# Mutating a nanobody against NrdR

The target was the transcriptional repressor NrdR.

Target sequence: MRCPKCKKSETRVIDSRDTNFSRQIRRRRECESCAFRFTTFEHIEAAHFVVIKKDGSREPYQREKIESGIWKSCEKRPVTEAQIEALLNNLEDKWSAHGKEIPTKLIGKGIMDGLKKIDEVAYIRFASVYRQFKDVESFKKELAKLLE

Starting nanobody sequence, numbered consecutively along the chain: DVQLVESGGGLVQPGGSLRLSCAASGRTGNILVTGWFRQAPGKEREFVVAITFRGRTYDAVSLEGRFTISRDNAKNTVYLQINSLRPEDTAVYYCASIVLIDDEDLDELVLVLYWGQGTLVTVSS

All structures and outcomes described here are predictions from a structural model, and none was measured.

1. The CDR1 mutation Leu32→Thr in the binder was predicted to weaken binding greatly. Leucine had rested against the target's Tyr123, whereas with threonine the binder could not be placed reliably. A short, polar side chain may be a poor partner for that aromatic ring. The starting design remained the reference, the best design so far and the basis for the next candidate.

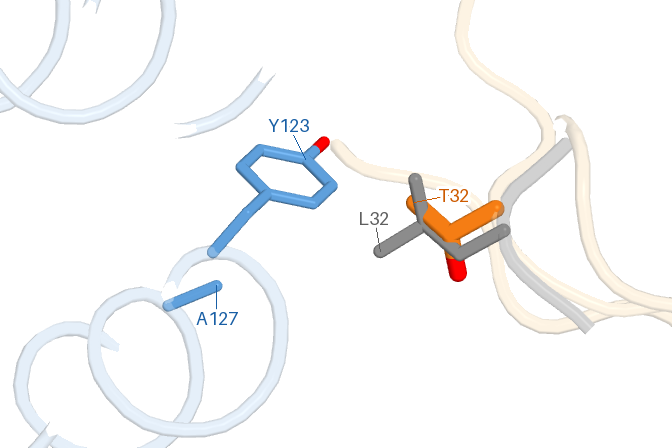
Leu32→Thr near target Tyr123 and Ala127, with the old side chain in gray, the new one in orange and target residues in blue. Only one of the repeated predictions is pictured each time, with dashes for its possible hydrogen bonds; the text counts only contacts that most of the models share.

2. A candidate combining Leu100→Ser and Val112→Gly in CDR3 was compared with the reference, and its predicted binding was far worse. Leu100 had touched the target's Met112, while the binder's Val112 had no steady partner. No dependable complex emerged. Lost hydrophobic contact or a more flexible loop could have been responsible, but the two mutations were not separated.

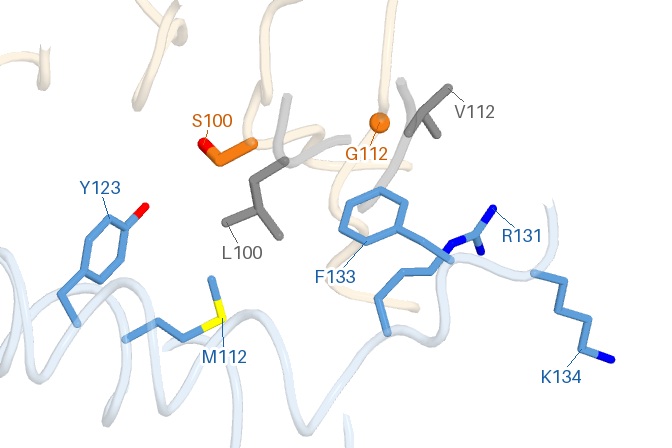
Leu100→Ser and Val112→Gly with target Met112, Tyr123, Arg131, Phe133 and Lys134.

3. Together, Ile98→Leu and Leu106→Glu in CDR3 were computed to be favorable for binding. Position 98 exchanged contact with the target's Phe139 for contacts with Val136 and Leu143, while position 106 only grazed the target's Lys54 before and after. Leucine's different branching may have suited this hydrophobic helical surface, and glutamate may have complemented the lysine's charge, though neither could be credited alone. Both mutations entered the reference.

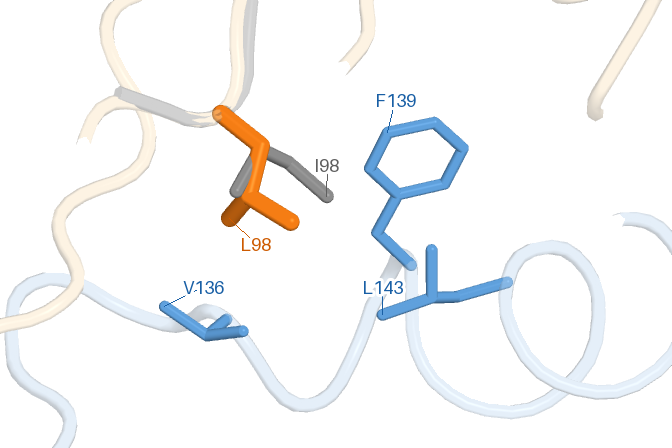
Ile98→Leu with target Val136, Phe139 and Leu143.

4. The Leu100→Lys form of the binder was expected to grip the target far less tightly. This CDR3 leucine had lain against the target's Met112, and the lysine variant gave no trustworthy binding arrangement. Burying a charge beside methionine was probably costly, consistent with the earlier serine candidate in suggesting a need for a nonpolar side chain. Leucine was retained.

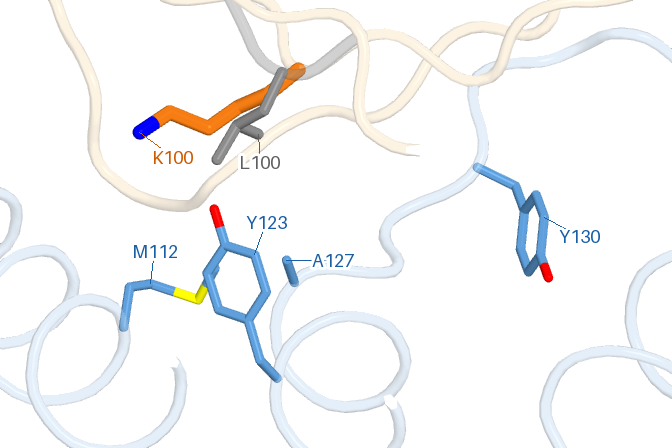
Leu100→Lys with target Met112, Tyr123, Ala127 and Tyr130.

5. The CDR2 mutation Tyr58→Gly was predicted to strengthen binding. Tyrosine had leaned on the target's Lys145 and Leu146, whereas glycine scarcely reached Leu146. Elsewhere, binder Val33 gained contact with target Ile124, and binder Phe47 lost contact with target Phe139. These changes did not clearly explain the gain, although removing the ring may have let the surfaces settle differently. This candidate became the reference.

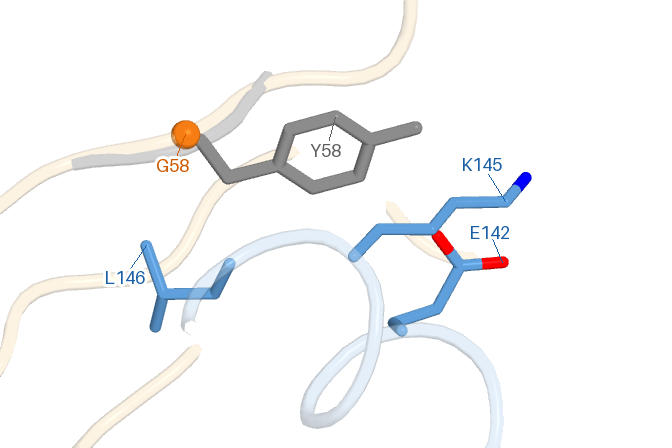
Tyr58→Gly with target Glu142, Lys145 and Leu146.

6. With Gly55→His in CDR2 and Leu111→Trp in CDR3, modelled binding was judged far worse than that of the reference. Histidine lost glycine's faint contact with target Glu120. Leu111 had formed backbone hydrogen bonds with the target's Arg131 and Phe133. Tryptophan lost the Phe133 bond, although it bonded to the backbone of target Ala127 and touched Ser128 and Tyr130. The binder's Val33 and Thr52 also parted from target Ile124. Added bulk at either site may have displaced the binder, and neither mutation was kept.

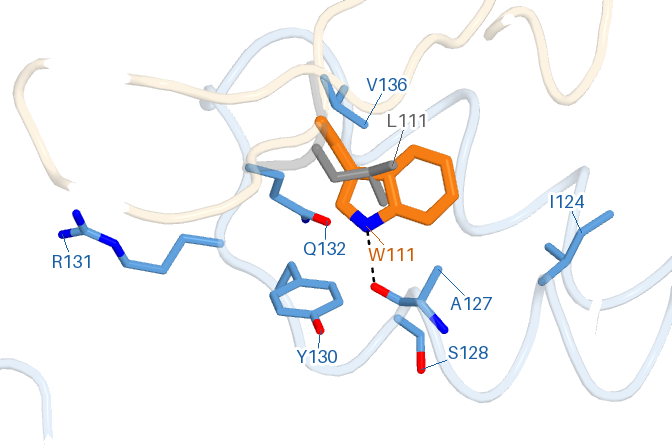
Leu111→Trp with target residues including Ala127, Ser128, Tyr130, Arg131 and Gln132.

7. Asp102→Gln in CDR3 was computed to be strongly unfavorable for binding. Aspartate had formed salt bridges with the target's Lys105 and Lys109, but neutral glutamine found no lasting partner. The bridge from binder Glu106 to target Lys54 also disappeared. New contacts by neighboring residues apparently could not replace a negative charge facing this basic helix, so aspartate stayed.

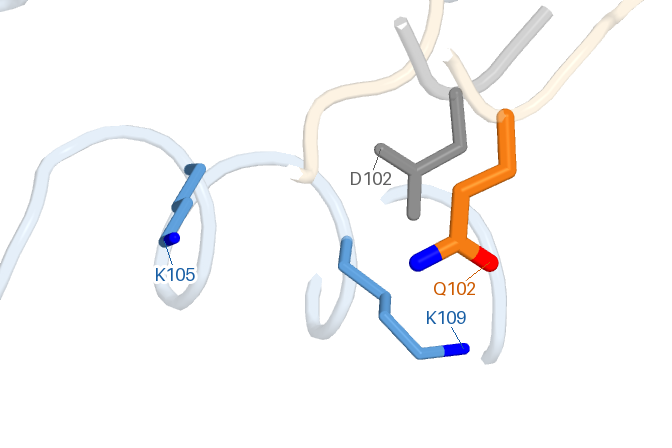
Asp102→Gln with target Lys105 and Lys109.

8. The Phe53→Trp form was predicted to hold the target less tightly. In CDR2, phenylalanine had fitted among the target's Lys116, Glu120, Tyr123 and Ile124. Tryptophan kept only Lys116 and Tyr123, which suggested that the larger ring could not sit as snugly. The reference was unchanged.

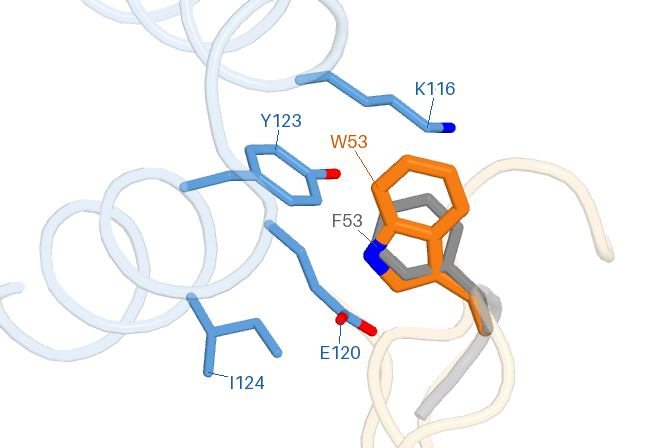
Phe53→Trp with target Lys116, Glu120, Tyr123 and Ile124.

9. The CDR3 mutation Leu109→Phe strengthened predicted binding. Phenylalanine preserved leucine's contacts with the target's Lys105, Lys109 and Tyr130 and also reached Met112. Its broad ring probably covered more of the nonpolar surface formed by these side chains, including the hydrocarbon stems of the lysines. Although binder Asp102 lost its salt bridge to target Lys109, the mutation was carried into the reference.

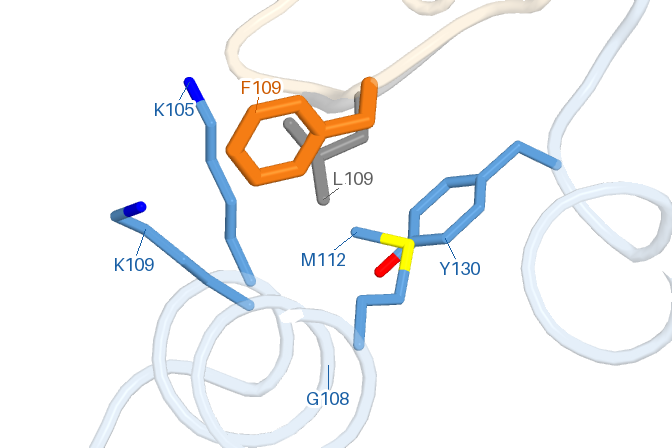
Leu109→Phe with target Lys105, Gly108, Lys109, Met112 and Tyr130.

10. The Phe109→Arg candidate was set against this new reference, and its computed binding was far worse. Arginine still touched the target's Tyr130 but lost Lys105, Lys109 and Met112. The salt bridge between binder Asp102 and target Lys105 broke as well. A positive charge was probably ill suited to a lysine-flanked site that had accommodated leucine and phenylalanine. Phenylalanine was kept.

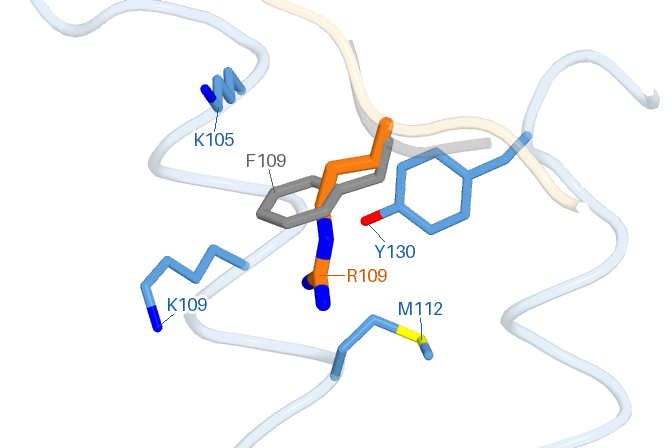
Phe109→Arg with target Lys105, Lys109, Met112 and Tyr130.

11. Leu100→His in CDR3 was unfavorable for modelled binding. Histidine maintained the contact with target Met112 and added Ala127 and Tyr130, so touching more of the target did not ensure a better design. As with serine and lysine, polarity was a plausible liability, though the penalty here was smaller. Leucine again remained.

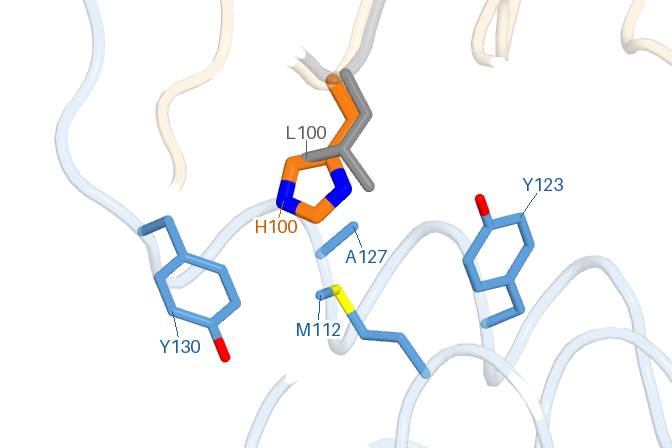
Leu100→His with target Met112, Tyr123, Ala127 and Tyr130.

12. The Leu98→Ala form was expected to bind less tightly. This CDR3 leucine had spanned the target's Val136 and Phe139 in the reference, whereas alanine reached only Phe139. Binder Leu111 also traded contact with target Gln132 for Phe133. A methyl group probably left the hydrophobic site underfilled, and the mutation was dropped.

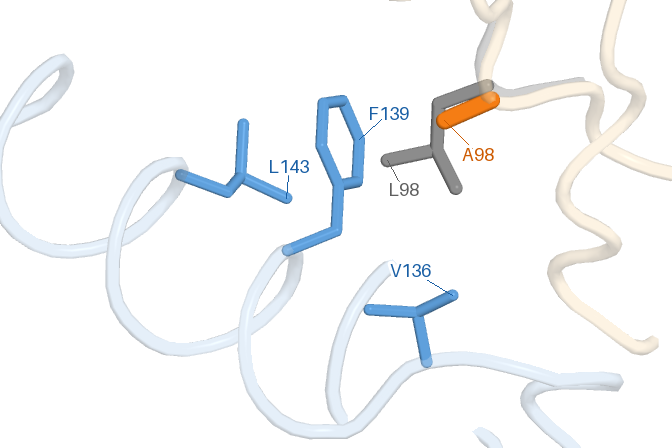
Leu98→Ala with target Val136, Phe139 and Leu143.

13. The CDR3 mutations Asp103→Trp and Val110→Glu together were predicted to weaken binding sharply. Position 103 went from brushing target Lys105 to hydrogen bonding with it through the binder's backbone. Valine had nestled against the target's Arg131 and Phe133, but glutamate only skimmed Arg131. Binder Glu106 and Asp107 lost their salt bridges, and Leu111 lost its backbone bond to target Arg131. Either mutation could have unsettled the loop, and both were discarded.

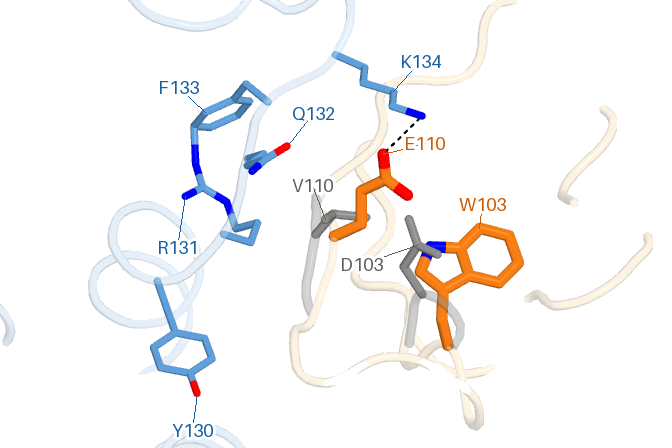
Val110→Glu and Asp103→Trp with target Tyr130, Arg131, Gln132, Phe133 and Lys134.

14. Against the reference, the CDR2 candidate Arg56→Asn was judged far worse in predicted binding. Despite lying near the target's like-charged Arg77, arginine had contacted Val121 and hydrogen bonded to the backbone of Leu146 and Glu148. Asparagine replaced these interactions with a hydrogen bond to target Glu120, probably because it was too short to reach the same backbone. Arginine was retained.

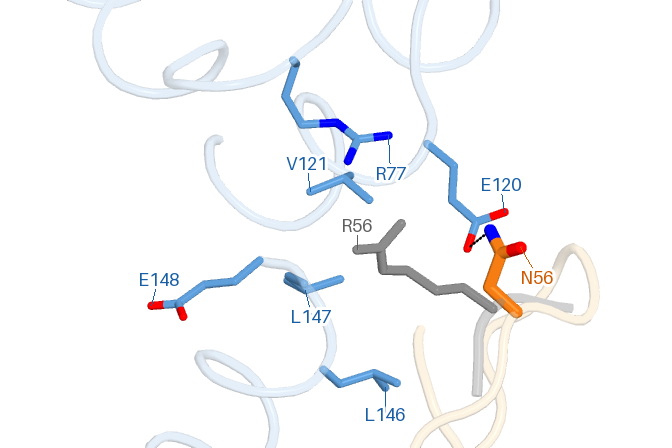
Arg56→Asn with target Arg77, Glu120, Val121, Leu146, Leu147 and Glu148.

15. Arg54→Lys in the binder's CDR2 was computed to be roughly neutral for binding. Lysine lost arginine's hydrogen bond to the backbone of target Lys116, but it still lay against target Glu120 and bonded to it through its own backbone. The lost bond therefore seemed to contribute little. The reference kept arginine.

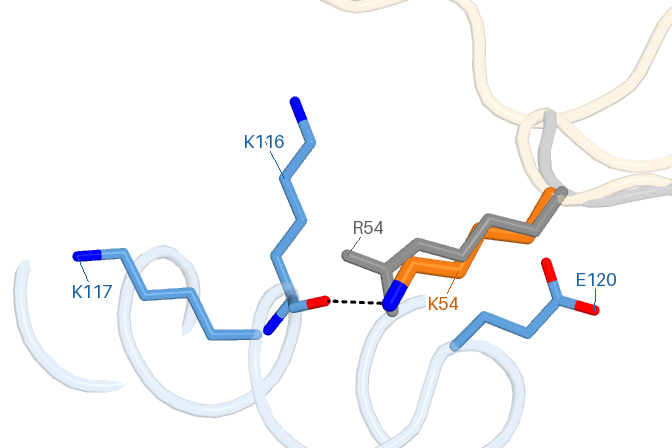
Arg54→Lys with target Lys116, Lys117 and Glu120.

16. The Arg56→Ile form was predicted to grip the target much less tightly. Isoleucine made only glancing contact with the target's Glu120, Val121 and Leu146, and arginine's bonds to the target backbone were gone. Nearby in CDR2, Thr52 lost contact with target Leu146, and Phe53 no longer rested on target Lys116 and Glu120, although its backbone now bonded to the latter. Taken with the asparagine result, this suggested that the site needed both length and hydrogen bond donors. The mutation was not kept.

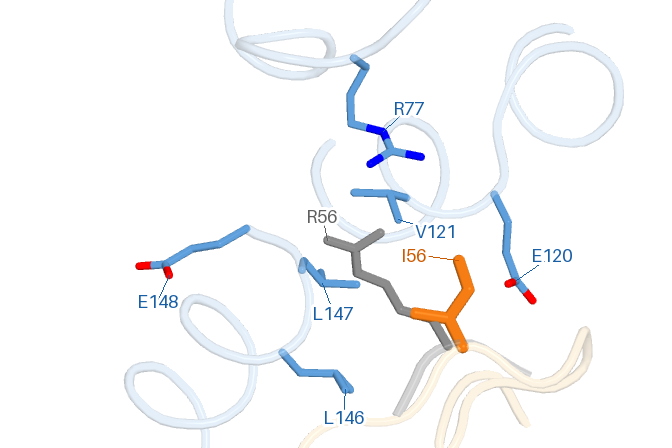
Arg56→Ile with target Arg77, Glu120, Val121, Leu146, Leu147 and Glu148.

The best design overall was candidate 9, carrying Tyr58→Gly, Ile98→Leu, Leu106→Glu and Leu109→Phe. Its predicted binding was far better than that of the starting design, and its interface was modelled with moderate confidence.

Final sequence: DVQLVESGGGLVQPGGSLRLSCAASGRTGNILVTGWFRQAPGKEREFVVAITFRGRTGDAVSLEGRFTISRDNAKNTVYLQINSLRPEDTAVYYCASLVLIDDEDEDEFVLVLYWGQGTLVTVSS

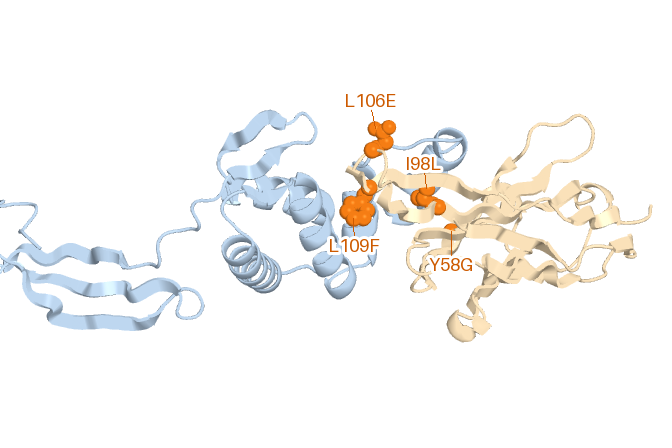
The final complex, with the target in pale blue, the binder in pale orange and the side chains that differ from the start as orange spheres.

For this target, the predictions favored well-fitted hydrophobic side chains against the helices. Binder Leu32 and Phe53 met target Tyr123 and Ile124, and binder Leu100 and Phe109 met target Met112. Binder Leu98 joined Val33, Phe37, Phe47 and Leu113 around target Phe139. Among polar interactions, the predictions favored an acidic residue at binder position 102 facing target Lys105, and arginine at 56 reaching the backbone at the end of the target chain. The best design also paired acidic CDR3 residues 106 to 108 with target lysines and bonded the backbone of binder Leu111 to target Arg131 and Phe133.

Binder position 54 accepted arginine or lysine, and position 58 fared better with glycine than with tyrosine. The predictions argued against polar or charged replacements at 32, 100 and 109, loss of charge at 102, shorter side chains at 56 and 98, and a larger ring at 53.